# Side-chain replacements in a nanobody against a Listeria grayi protein

The target was an ABM domain-containing protein from Listeria grayi.

Target sequence: MDAVFGLLTNFHTKPEDQEKLAEILLRAAEALEDYQTCLQYQVILNANDREVVSVLEVWTDKGHHEASLENPATVEAINEARSLILSVERQKEFDFIGGKGI

Starting nanobody (numbered sequentially, like the target): QVQLVESGGGSVQAGGSLRLSCAASGNLSRNAVLGWFRQGPGKEREGVASIFRSDGDTYYTDSVKGRFTISQDNAKNTIYLQMNSLKPEDTAMYFCAGARPGYVPLTDPDNVDYWGRGTQVTVSS

Predicted complex (target, then binder):
Amino acid sequence: MDAVFGLLTNFHTKPEDQEKLAEILLRAAEALEDYQTCLQYQVILNANDREVVSVLEVWTDKGHHEASLENPATVEAINEARSLILSVERQKEFDFIGGKGI
Amino acid sequence: QVQLVESGGGSVQAGGSLRLSCAASGNLSRNAVLGWFRQGPGKEREGVASIFRSDGDTYYTDSVKGRFTISQDNAKNTIYLQMNSLKPEDTAMYFCAGARPGYVPLTDPDNVDYWGRGTQVTVSS
């Protein structure tokens, strides 16, 4: 059973900045379109909390995720997002071992 | 693997200055944030200053603004903390720290990926 690498990152914003941050993160997801090793990059709004934007990422392995952080589009997205992020919850790392949609 | 090594600590009288250095070894991402925490006697570690490698943006905790300056030399993978107008309450163990990627300034120790071993700063009245 071969696991793939996943992360979940929770970003906290002011309520009025939630949609702005989500838009920046969706552009970051578009910049990953050619990365065959990025299996998922999902931007998530919490239906009950307008102060959170989450990103679920799934990668073939941790090394490819780490290498992607050098991508200029990713660096630029993080730089643009920084002014909107009040805090971040430490990324949780997962082994994805199977299921539907991967 | 990234390793952080601090230097420049010591003893100084109130009103004096010190300059801390932190050299990073290993493959340090340009998307990292580096900075300094400090821990005084009987206190929790607190973030002091941060610098984002990608664009040089800086952050300072309120108690050091105007007195401390963080800077970087990316060619040497080194950051510096120039500490002026030192006060006895600045006495602490100072730790170099880093996180990847640099989403926010280094204020929460739980978000730090790399720690140095620390250098002591003592400010006498």

All structures were computed, and every effect was inferred by comparing predicted interfaces rather than measured.

## 1. D55Q, V104F, D113W

Introduced into the starting template, D55Q, V104F and D113W produced a large predicted loss in binding. In CDR2, D55 had formed a salt bridge with target R82. In CDR3, V104 had packed against target I85, while D113 had no stable contact. The mutant could not be placed reliably, leaving the cause unresolved.

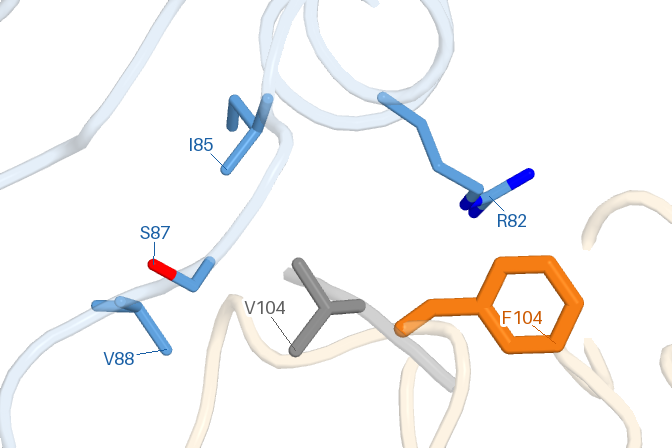
V104F overlaid on the template's pose near target R82, I85, S87 and V88, with the old side chain gray, the new one orange and target residues blue. Dashes in these pictures mark polar contacts in a single prediction; the discussion ignores those that don't recur across predictions.

## 2. R30K, F52Y, N111D

For R30K, F52Y and N111D, the verdict was a predicted loss. CDR1's R30 had made a salt bridge and hydrogen bond to target E70, which lysine only grazed. Y52 retained packing against target R82, but CDR3's D111 lost asparagine's hydrogen bonds to the backbone of target V88 and R90. Binder V104 also left target I85.

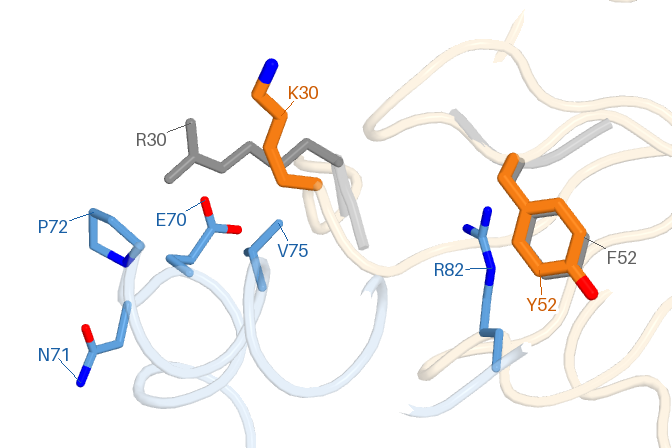
R30K and F52Y near target E70, V75 and R82.

## 3. S54E, D55R, P101L

Predicted affinity with S54E, D55R and P101L fell far below the template's. S54 had hydrogen-bonded to target N79, and CDR3's P101 had packed against target L69 and I78. No reliable pose emerged. Reversing the charge beside target R82 may have caused repulsion, although D55R was not isolated.

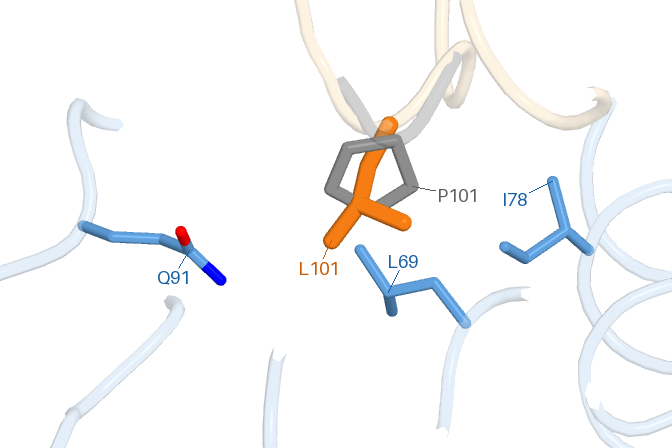
P101L near target L69, I78 and Q91.

## 4. S54R

On its own, S54R produced a predicted loss in binding. Arginine traded the hydrogen bond to target N79 for packing against V75 and N79 and a salt bridge with E76. Binder Y103 and D110 lost their hydrogen bonds to target Q91 and R90, suggesting that the long side chain shifted the nanobody.

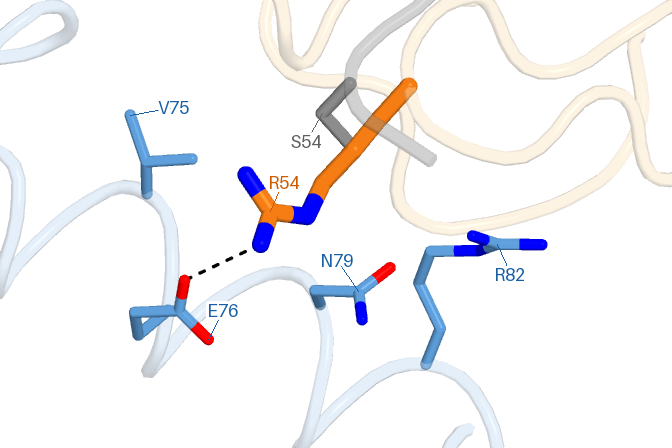
S54R near target V75, E76, N79 and R82.

## 5. D55G, D110A, V112Y

The verdict on D55G, D110A and V112Y was a large predicted loss. Glycine removed the charge that paired with target R82. The backbone of D110 had hydrogen-bonded to target R90, which V112 only brushed. Without a dependable pose, these effects could not be separated.

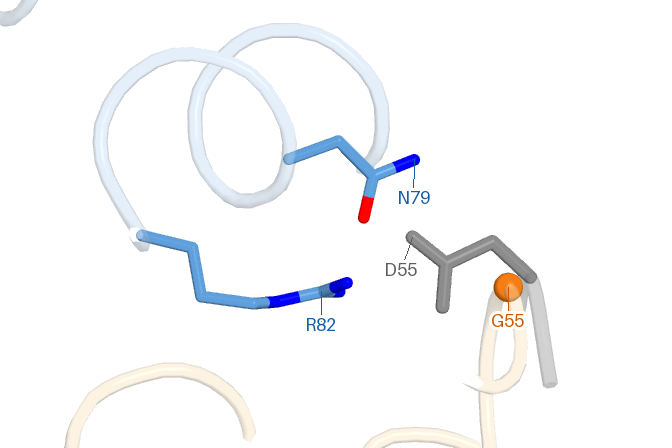
D55G near target N79 and R82.

## 6. N111L

With N111L, predicted affinity improved over the template. Leucine gave up the backbone hydrogen bonds to target V88 and R90 and packed against R90, while binder Y103 lost its bond to target Q91. Arginine's aliphatic stem may favor a nonpolar neighbor, which also costs less to remove from water. This mutant became the template.

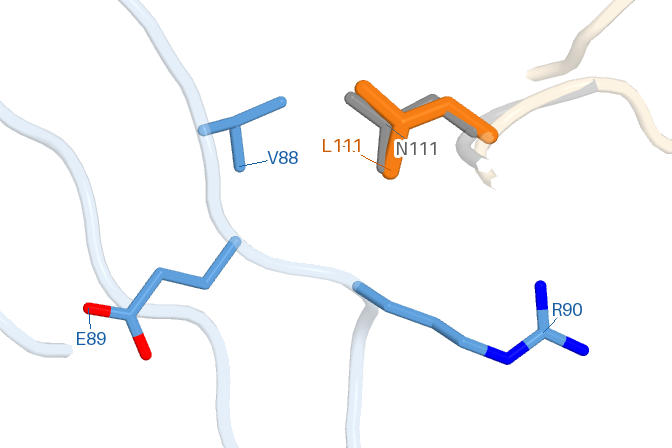
N111L near target V88, E89 and R90.

## 7. L28I, N31S, P101A

Introduced together, L28I, N31S and P101A produced a predicted gain in binding, and all were retained. In CDR1, I28 grazed target E70, where leucine had lacked steady contact. N31 had packed against target V75, whereas S31 packed against L69 and hydrogen-bonded to its backbone. A101 kept only slight contact with target L69 and I78.

Elsewhere, binder S29 exchanged its bond to target E70 for packing on L69, L111 reached target V88, and R100 approached the like-charged target K62. Binder Y103 and V104 lost packing on target V88 and S87, respectively. Smaller side chains may have let CDR1 settle against the helix bearing L69.

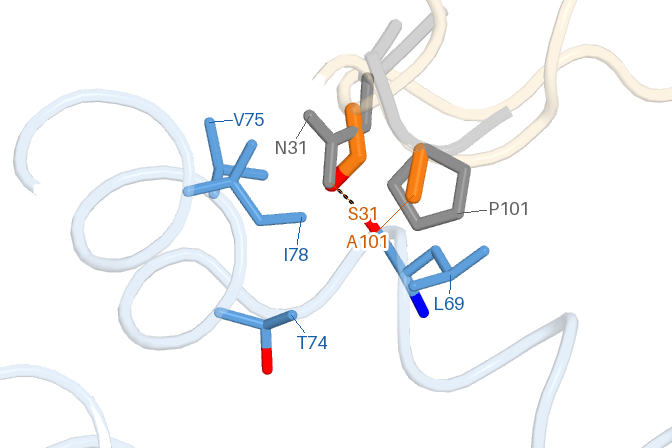
N31S and P101A near target L69, T74, V75 and I78.

## 8. S29N, S31D, S54G

For S29N, S31D and S54G, the verdict was a large predicted loss, with no trustworthy pose. The first two serines had contacted target L69, and the third had hydrogen-bonded to N79. Glycine removed that hydroxyl, and aspartate may have been repelled by target E66 and E70.

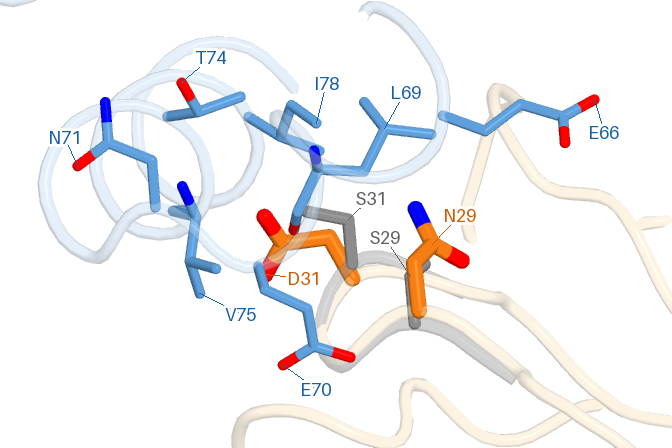
S31D and S29N overlaid on the template's pose near target E66, L69 and E70.

## 9. S29T, D55S, Y103F

Predicted affinity with S29T, D55S and Y103F rose above the template's, and all three were carried forward. T29 kept the packing on target L69 and added a hydrogen bond to its backbone and packing on E70. F103 added target V88 to tyrosine's contacts with F11, I78 and I85, plausibly because this nonpolar patch suited a ring without a hydroxyl. Binder L111 lost contact with V88. S55 only skimmed target N79 and R82, so aspartate's salt bridge was dispensable here.

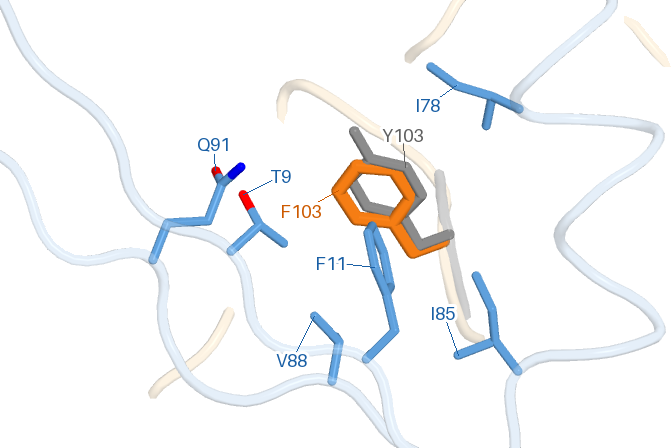
Y103F among target F11, I78, I85 and V88.

## 10. T29K, S55T, F103M

Added to the new template, T29K, S55T and F103M produced a large predicted loss in binding and left the pose uncertain. Position 55 had made little contact. Flexible lysine and methionine may have fitted poorly where threonine had bonded to target L69 and phenylalanine had covered the nonpolar patch.

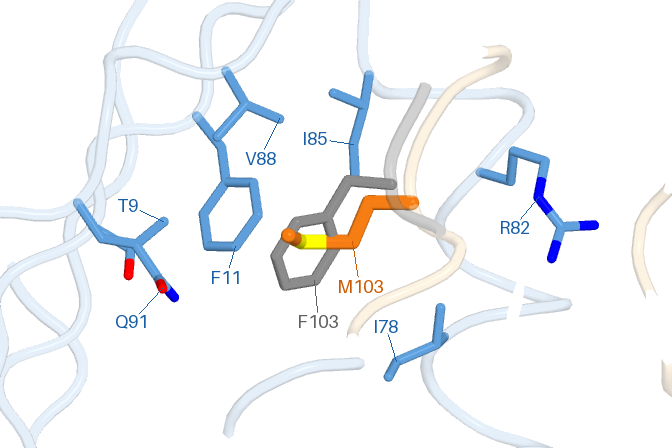
F103M among target F11, I78, I85 and V88.

## 11. F103L

The verdict on F103L was a predicted loss. Leucine still packed against target F11, I78 and I85 but no longer reached V88. Hydrophobicity alone therefore seemed insufficient, and the larger aromatic ring probably filled the site better.

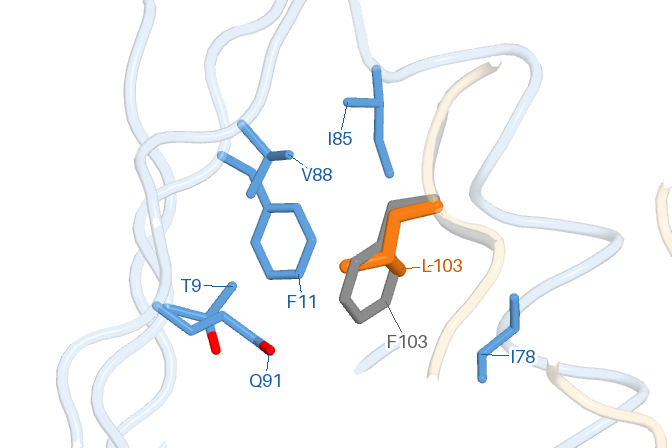
F103L among target F11, I78, I85 and V88.

## 12. F52L

With F52L, predicted affinity declined sharply from the template, and no credible pose remained. CDR2's phenylalanine had packed against target R82. A flat ring can engage arginine through stacking and cation–π attraction, which leucine cannot provide and which may explain the result.

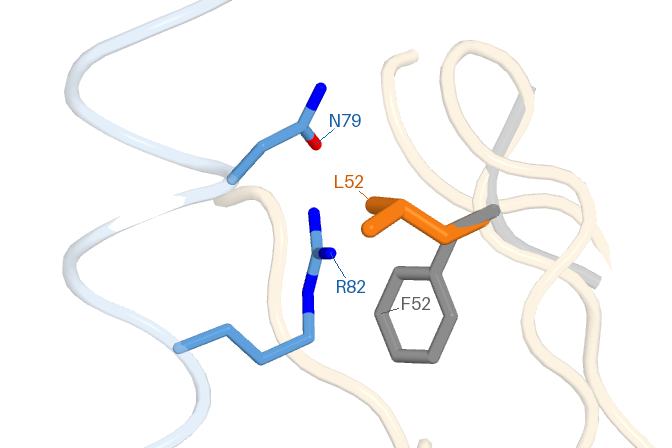
F52L overlaid on the template's pose near target N79 and R82.

## 13. T29N, S31G, L111S

In combination, T29N, S31G and L111S produced a large predicted loss in binding. N29 still packed against target L69 and E70 but lacked threonine's hydrogen bond. G31 bonded to L69 through its backbone, without serine's packing, and S111 lost the contact with target R90. The interface thus thinned in both CDR1 and CDR3.

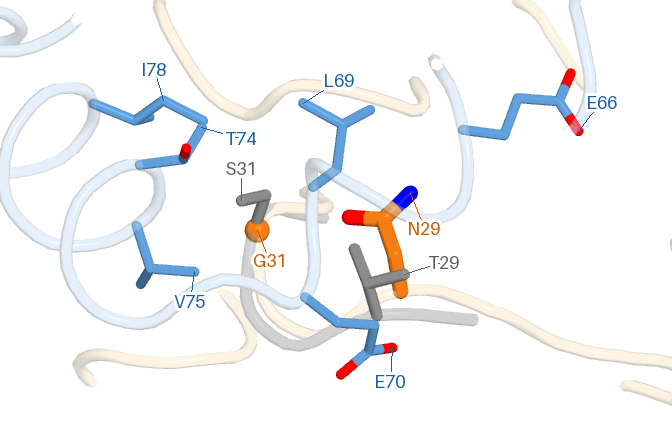
T29N and S31G near target E66, L69 and E70.

## 14. T29Q, F52Y, L111F

For T29Q, F52Y and L111F, the verdict was a large predicted loss. Each enlarged a contacting side chain, facing target L69, R82 and R90, respectively. Crowding was possible, but the mutant had no reliable pose in which to assess it.

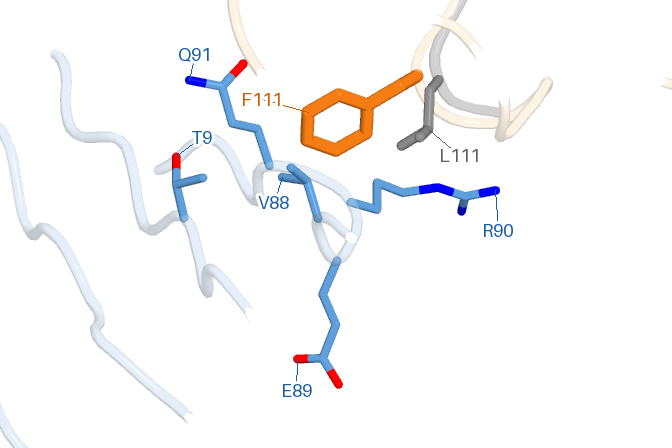
L111F near target V88, E89, R90 and Q91.

## 15. G102M

Predicted affinity with G102M dropped far below the template's, and the nanobody could not be positioned with confidence. This CDR3 glycine had hydrogen-bonded to target R82 through its backbone. Methionine may have crowded the helix or disfavored a loop conformation accessible to glycine.

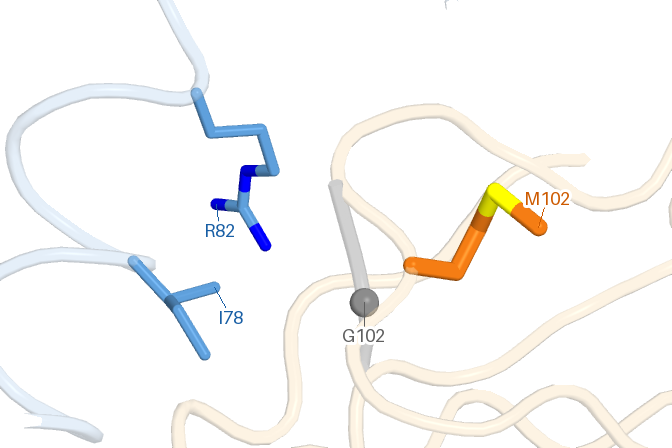
G102M near target I78 and R82.

## 16. I28K, T29K, F52Y

Introduced into the template, I28K, T29K and F52Y produced a large predicted loss in binding, without a dependable pose. I28 had grazed target E70, T29 had bonded to L69, and F52 had packed against R82. Two lysines near an acidic helix did not suffice, perhaps because close fit mattered more than charge.

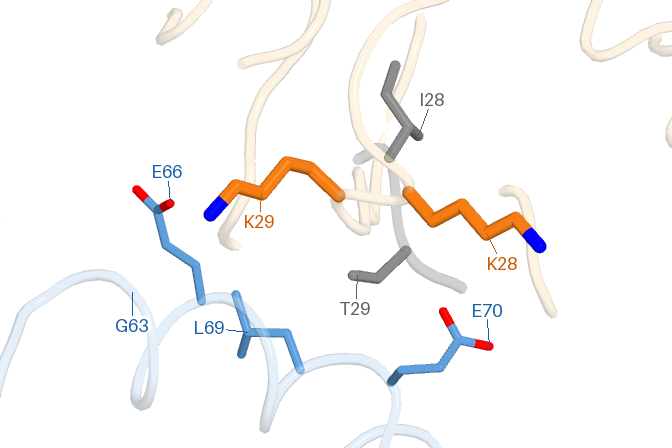
T29K and I28K overlaid on the template's pose near target E66, L69 and E70.

## Best design and target preferences

Mutant 9 was the best overall, carrying L28I, S29T, N31S, D55S, P101A, Y103F and N111L. It was predicted to bind far better than the starting nanobody, with a confidently modelled interface.

Final sequence: QVQLVESGGGSVQAGGSLRLSCAASGNITRSAVLGWFRQGPGKEREGVASIFRSSGDTYYTDSVKGRFTISQDNAKNTIYLQMNSLKPEDTAMYFCAGARAGFVPLTDPDLVDYWGRGTQVTVSS

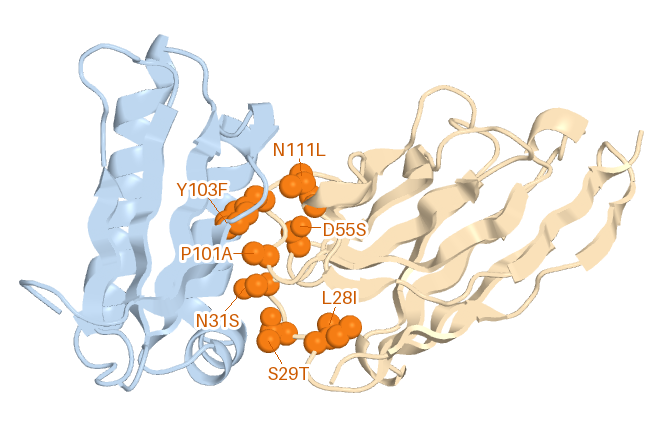
The final complex, with the target pale blue, the binder pale orange and side chains differing from the start as orange spheres.

The predictions favored phenylalanine at binder position 103, covering target F11, I78, I85 and V88, and leucine at 111 against target R90. At target R82, they favored binder F52 and the backbone of G102, with a small serine at 54 bonding to nearby N79. The best design also used short hydroxyl side chains, T29 and S31, to engage the backbone of target L69, although neither was tested alone. Binder R30 packed against target E70 and V75, R100 paired with target E66, and V104 packed against target V88.

The predictions most clearly disfavored leucine in place of either interface phenylalanine, arginine at 54 and methionine at 102. Mutants with asparagine, glutamine or lysine at 29, or tyrosine at 52, also fared worse, but always carried other replacements. Overall, the modelled interface appeared to reward close packing and compact hydrogen-bonding groups more than added charge.